# A minibinder along a strand edge of a DUF6935 domain

The starting design is a 67-residue minibinder that lays its second strand against a strand of its target, a bacterial DUF6935 domain-containing protein. All structures and binding outcomes here are computed, with no measurements behind them.

Target sequence: MPCNLAELQALPEAVLDSPFKTAALTVAVLCAYEKDPDACMEMLNFLKGPAEVSTYEKGFIKERLSGKFYKTFSFFEGATPENGYKPNTPYVIRVSENPYSFDEENWATLYVTSGGADHPRPIKLRKKPSAGQWFLNDIQCLADIRVPIAEDPWA

Starting binder: GEEEEEYVVIMLEVGRPDPNTRVVRFFLFPRAESDEELERYAEEILRYAEENGITDYDPVSVRRRRR

Computed backbone of the complex, before any changes:
Amino acid sequence: MPCNLAELQALPEAVLDSPFKTAALTVAVLCAYEKDPDACMEMLNFLKGPAEVSTYEKGFIKERLSGKFYKTFSFFEGATPENGYKPNTPYVIRVSENPYSFDEENWATLYVTSGGADHPRPIKLRKKPSAGQWFLNDIQCLADIRVPIAEDPWA
Amino acid sequence: GEEEEEYVVIMLEVGRPDPNTRVVRFFLFPRAESDEELERYAEEILRYAEENGITDYDPVSVRRRRR
């Protein structure tokens, strides 16, 4: 996973000419939160393009990820509550659309599969038409991901 | 453990059966230290496609990620 903005920008996918690339890079970037929250926010700001991660969004991400870093690994194939969210190798992120993903011009809602969720988790993206680029708008993918079995008091 | 690895993200698009239900898979590998390692990554992606019944992708596109 990219550890900082320079590594992120070096990836060919950072051209962001597909909402699928932007969605996948959001997952990869969130993995940096545990070790370097500031670098994670800087990389998310890049993915947001003209926008920034708001103070509200920073608090939301902190609340969802502090002490819950397993959530970011849940988006890689093979990671489940039962195996402590240990992904298969190589790491694979699965991004999907549905018939409604592109209903509104210049907007997309895509879905990332999580081994800890009953339903794929949404990421909302916005196109800048003049640049042909898709930027991150909303990160809703961290909700409703089950705790690892080892951390579940009712297991 | 030291995770100072650069990653190569390689996109494998899996089309259809429904044109409004595309599924795209992104593979994250450590930075390749040689063209030989890049070829091995491409072979892993092709094996993954075979094991999952994925047939509607461009194998040449996978190998072009060697840049």

Binder residues Arg22, Val24, Phe26 and Leu28 form backbone hydrogen bonds with target Glu97, Val95, Ile93 and Tyr91, respectively. The binder's first strand rests on target Met1, Leu11, Glu13 and Lys21, while its helix reaches target Glu77 through Tyr48. Each mutant is built on, and compared with, the best design so far, called the reference.

## The polar contacts and the paired strand

With T21V, R22K, Y48F and R65K in place, predicted binding is weaker than for the reference. Binder Lys22 keeps the backbone pairing with target Glu97 but loses arginine's salt bridge, and Val21 gives up a hydrogen bond to the same residue. Phe48 lacks the hydroxyl that bonded to target Glu77, and Lys65 lets go of target Glu13. Conservative substitutions can thus strip away several polar contacts.

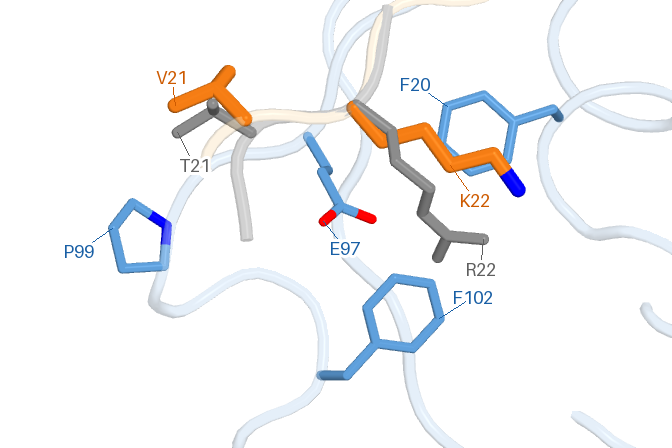
R22K and T21V near target Phe20 and Glu97, with old side chains gray, new ones orange and target residues blue. Throughout, dashed lines are the polar contacts of just the one model drawn; some don't hold up in repeat predictions, and the text doesn't count them.

R25L with F26Y brings a predicted loss in complex formation. Binder Leu25 packs against target Val92 and Arg94 but cannot keep the salt bridge to Glu77. Tyr26 retains the old ring contacts and adds hydrogen bonds to the backbone of target Phe20 and Lys21. These may not repay the cost of taking a hydroxyl out of water.

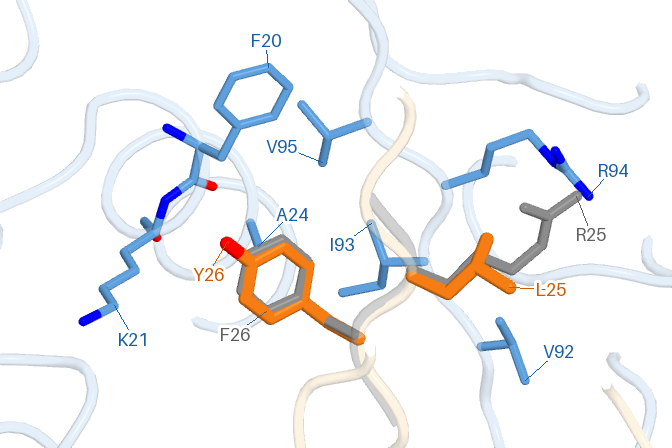
F26Y and R25L among target Phe20, Lys21, Ala24, Val92 and Arg94.

Versus the reference, the Y7W, N20Q, V24I, L28K mutant is predicted to bind far worse. The strand slips, so binder Ile24 pairs with target Ile93 instead of Val95. Trp7 leaves target Met1, and Lys28 loses leucine's hold on target Met1, Phe76 and Ile93, plausibly because a charge suits that hydrophobic patch poorly.

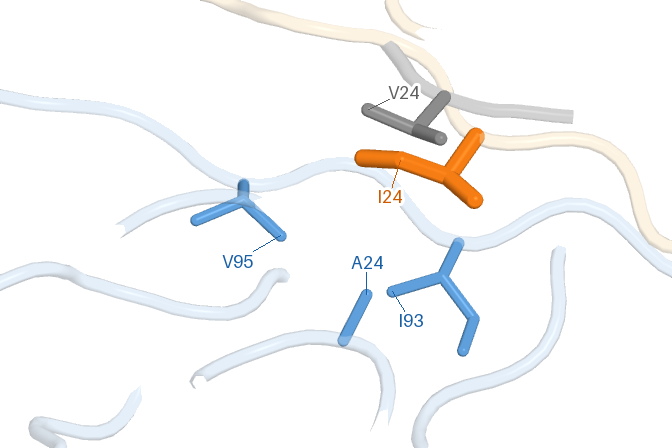
V24I near target Ala24, Ile93 and Val95, with the old binder laid onto the new pose.

In the E5Y, V9I, R25F, F29Y mutant, modelled recognition of the target is better, and this becomes the reference. Binder Phe25 gives up the salt bridge to target Glu77 and lies against Val92 and Arg94, replacing a positive charge beside Arg94 with a ring. Leucine also removed that charge, so the ring itself may matter, though no mutant isolates it. Contacts at the other three positions change little.

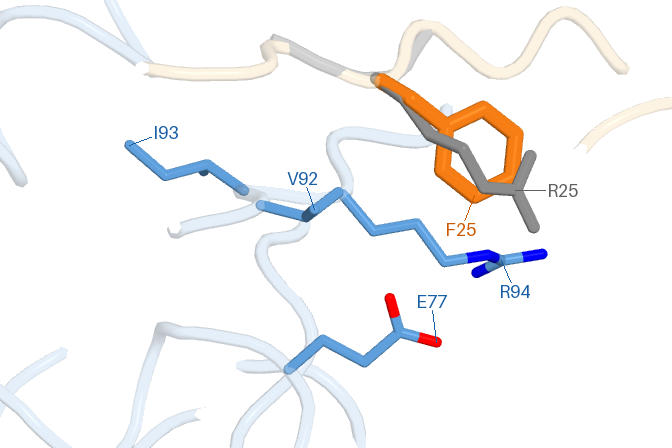
R25F beside target Glu77, Val92 and Arg94.

## The target's N-terminus

Y7F and L28M make the binder stickier toward the target in the prediction, and both are carried forward. Binder Tyr7 touched only target Met1, whereas Phe7 also reaches Pro2 and Leu11, nonpolar neighbours that may suit a ring without a hydroxyl. Met28 keeps target Met1 and the pairing with Tyr91, although it loses Ile93. Elsewhere, binder Arg64 gains a salt bridge to target Glu13.

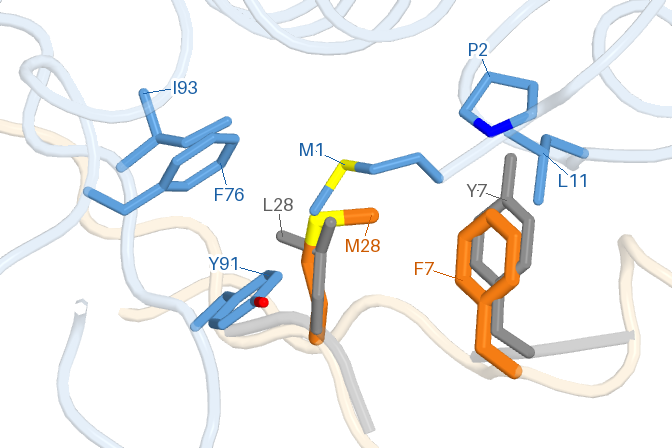
L28M and Y7F near target Met1, Pro2, Leu11, Tyr91 and Ile93.

## Around target Phe20 and Glu97

With E4M, N20K, R22V and V23I, binding is expected to be much weaker than for the reference. Binder Val22 now pairs with target Val95, and Lys20 takes over the backbone bonds to Glu97 without restoring the salt bridge. The loop has changed register, which may account for the loss.

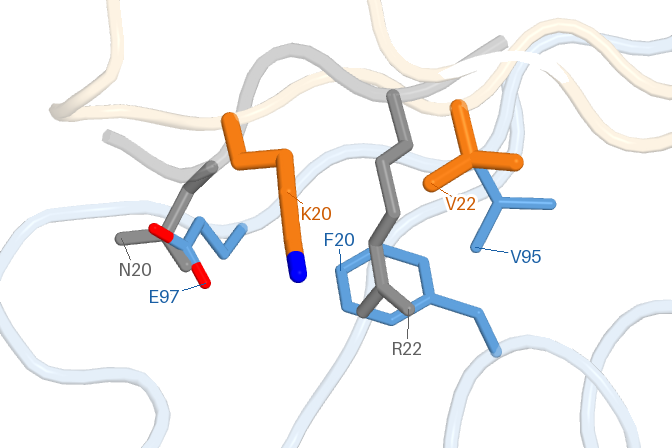
R22V and N20K near target Phe20, Val95 and Glu97, with the old binder laid onto the new pose.

For E4Y, R22N, V24F and F26M, the computed consequence is a large loss. Binder Asn22 hydrogen-bonds to target Glu97 but offers neither a charge nor arginine's packing on Phe20. Met26 trades target Phe20, Lys21 and Val95 for Leu25 and Ile93, keeping Ala24. The new Phe24 ring touches target Phe20 and Lys21, apparently without making up the difference.

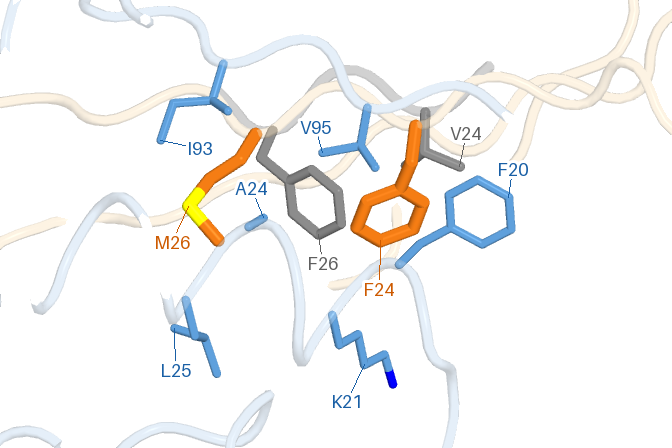
F26M and V24F among target Phe20, Lys21, Ala24, Leu25 and Val95.

The R16L, R22K, V23I, Y29S mutant is predicted to bind far worse than the reference. It has no reliable placement on the target, so its contacts cannot be read. The mutations remove the arginine that bridged to target Glu97 and the ring that rested on target Pro90.

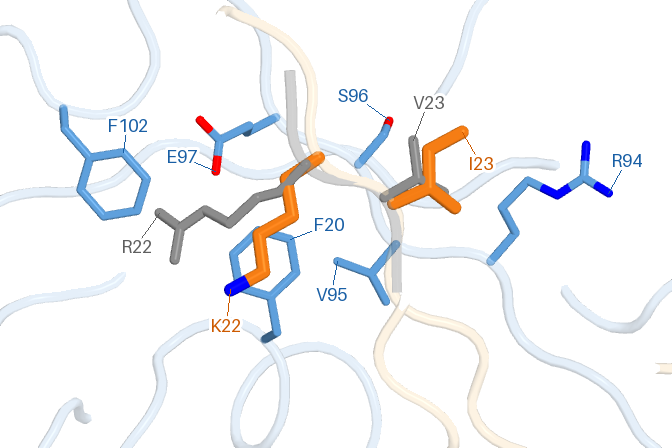
R22K and V23I near target Phe20, Arg94 and Glu97.

## The patch at target Met1

In the M28L, E50R mutant, predicted recognition is much poorer. Binder Leu28 keeps target Met1 and regains Ile93, while position 50 stays off the target before and after. The salt bridge from binder Arg64 disappears, but the contacts do not explain so large a drop.

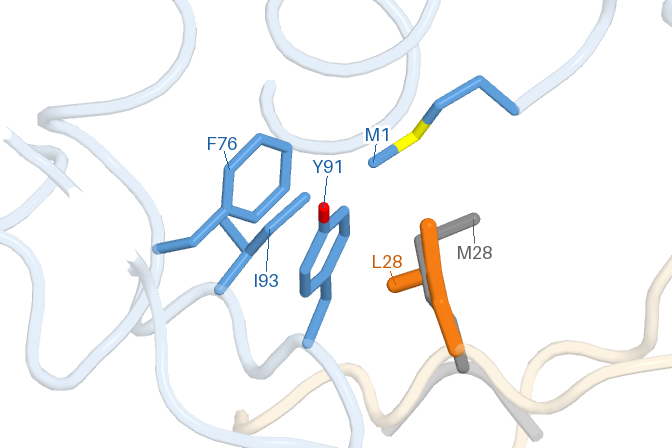
M28L near target Met1, Phe76, Tyr91 and Ile93.

E4V, Y5H, F7W and F27Y leave the modelled binder far less sticky. Binder Trp7 hydrogen-bonds to the backbone of target Met1 but loses Pro2 and Leu11, suggesting that the larger ring fits poorly. His5 only grazes target Glu7, where Tyr5 lay against Glu7 and Ala10. Tyr27 stays on target Val92.

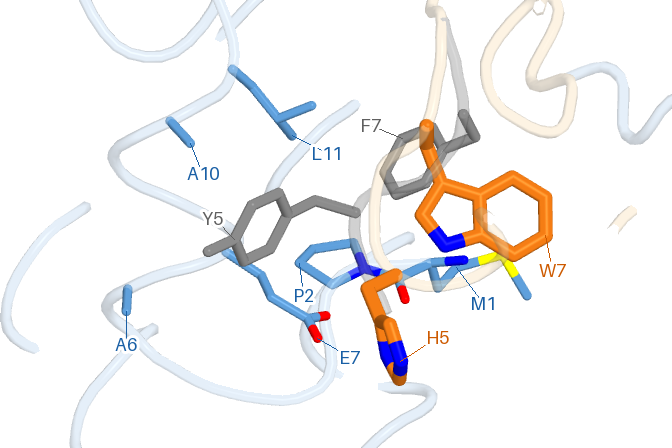
F7W and Y5H near target Met1, Pro2, Glu7, Ala10 and Leu11.

## The binder's loops and second strand

With I9L, R16N, T21R and R22I, predicted binding is far weaker than for the reference. Binder Ile22 preserves the pairing with target Glu97 and the packing on Phe20, but cannot form a salt bridge. Arg21 lies against target Glu97 and Pro99 without supplying one, so a nearby arginine seems no substitute. Leu9 also loses target Glu13.

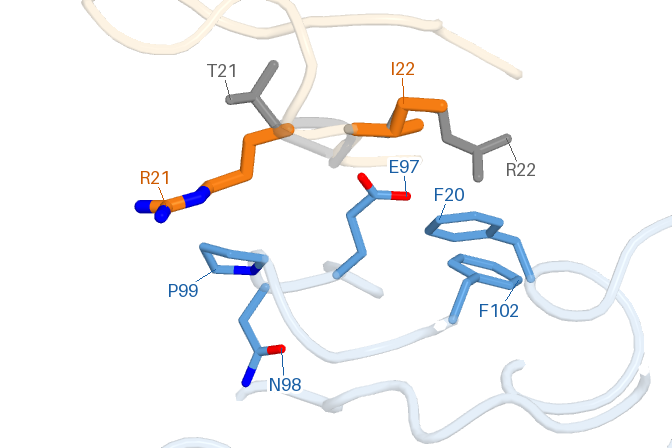
R22I and T21R near target Phe20, Glu97 and Pro99.

E2L with N20G makes essentially no difference to predicted complex formation, and the reference stays. Binder Leu2 finds target Cys31, Phe73, Phe76, Pro87 and Tyr91, where glutamate had no lasting contact. Gly20 gives up asparagine's packing on target Pro99. The two effects may cancel, or both may be small.

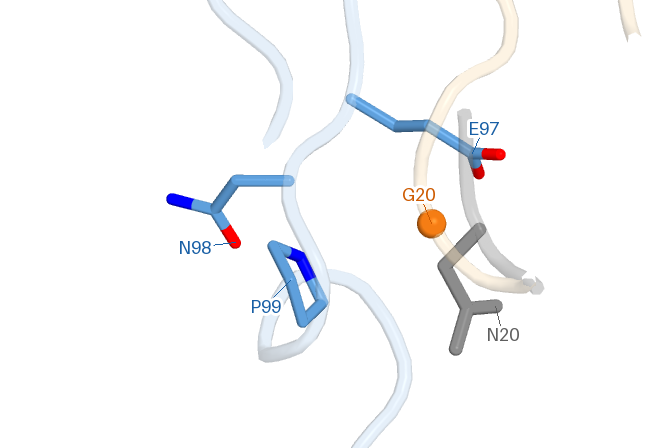
N20G beside target Glu97, Asn98 and Pro99.

Versus the reference, the N20A, F25V, F27Y, M28F mutant is expected to bind far worse. No dependable complex emerges. Binder position 25 loses the ring that covered target Val92 and Arg94, and position 28 gains a rigid one where methionine met target Met1. Either might disturb the paired strand.

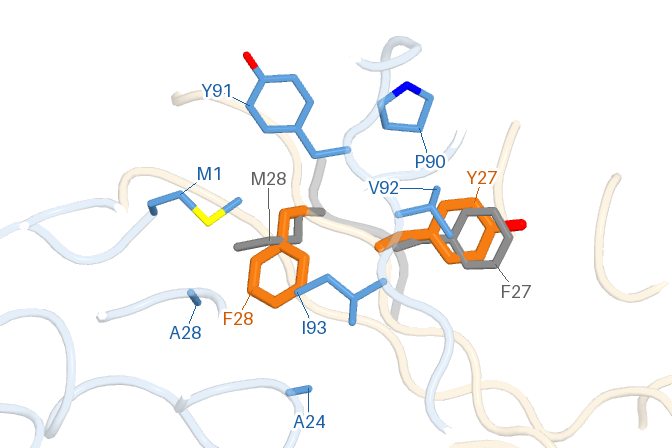
M28F and F27Y near target Met1, Pro90, Tyr91 and Val92.

In the E4R, R22E, F27D, Y48E mutant, computed recognition is much poorer, again with no trustworthy pose. In the reference arrangement, binder Glu22 would face target Glu97, Glu48 would face target Glu77, and Asp27 would sit on target Val92. Charge repulsion and lost hydrophobic packing are likely causes.

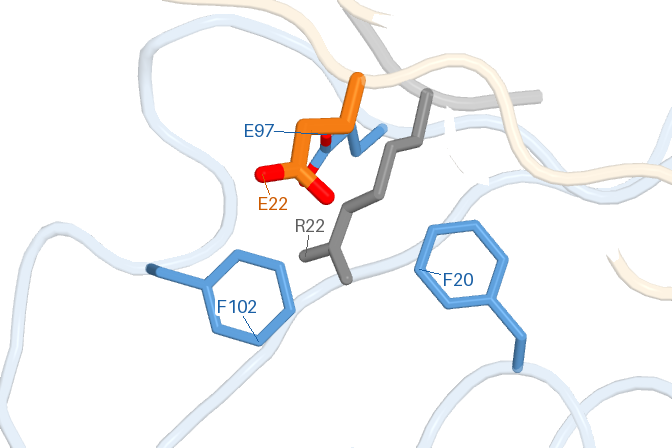
R22E near target Phe20, Glu97 and Phe102, with the mutant laid onto the reference pose.

E3S with M28L renders the binder less sticky in the prediction. Binder position 3 has no stable target contact either way, while Leu28 again touches target Met1 and Ile93, and the Arg64 salt bridge is lost. Two losses sharing M28L suggest that flexible methionine fits better here, though the contacts do not show why.

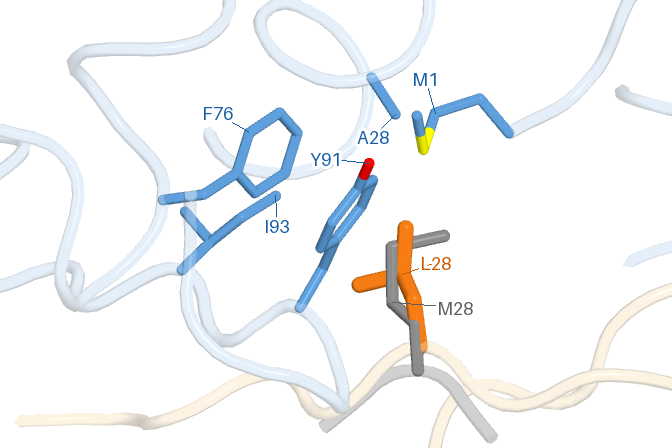
M28L beside target Met1, Ala28, Tyr91 and Ile93.

With A32P and V60E, predicted binding is about the same as for the reference, which is retained. Neither binder position holds a contact with the target before or after. The salt bridge from binder Arg64 to target Glu13 disappears here too, so it is probably a weak explanation for the earlier losses.

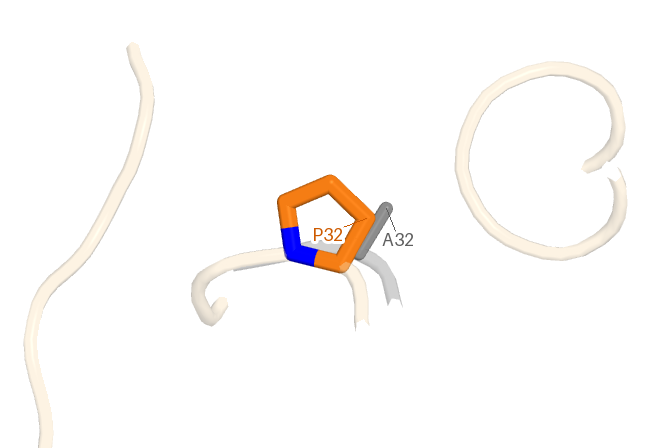
A32P, with no target residue close enough to be drawn.

## The whole interface

The best design carries E5Y, Y7F, V9I, R25F, L28M and F29Y. It is predicted to bind far better than the start, with a confidently modelled interface.

Final binder: GEEEYEFVIIMLEVGRPDPNTRVVFFFMYPRAESDEELERYAEEILRYAEENGITDYDPVSVRRRRR

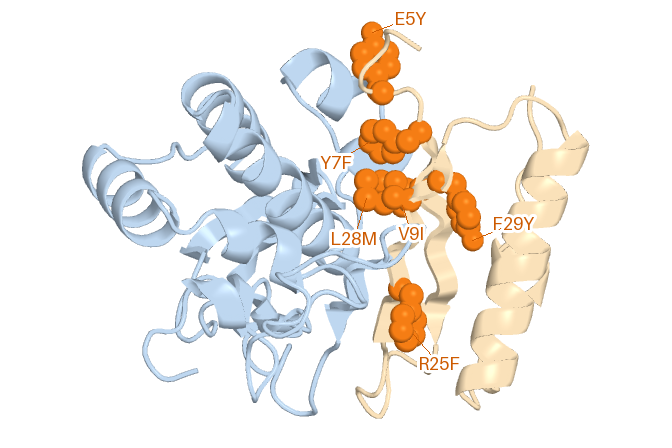
The final complex, with the target pale blue, the binder pale orange and side chains that differ from the start as orange spheres.

The predictions favor a binder strand held in register along target Tyr91 to Glu97, although side-chain preferences are inferred from mutations made in groups. At one end, they favor arginine at binder position 22, which both packs on target Phe20 and bridges to Glu97. Every mutant replacing it fares worse.

In the middle, the favored binder has compact Val24 on target Phe20, Phe25 over target Val92 and Arg94, Phe26 against target Phe20, Lys21, Ala24 and Val95, and Phe27 on target Val92. Binder Tyr48 adds a hydrogen bond to target Glu77. At the other end, target Met1 and its neighbours are best served by binder Phe7 and Met28.

The predictions argue against tryptophan at binder position 7, charges on the hydrophobic patches, acidic side chains facing target Glu77 or Glu97, and anything that shifts the strand register.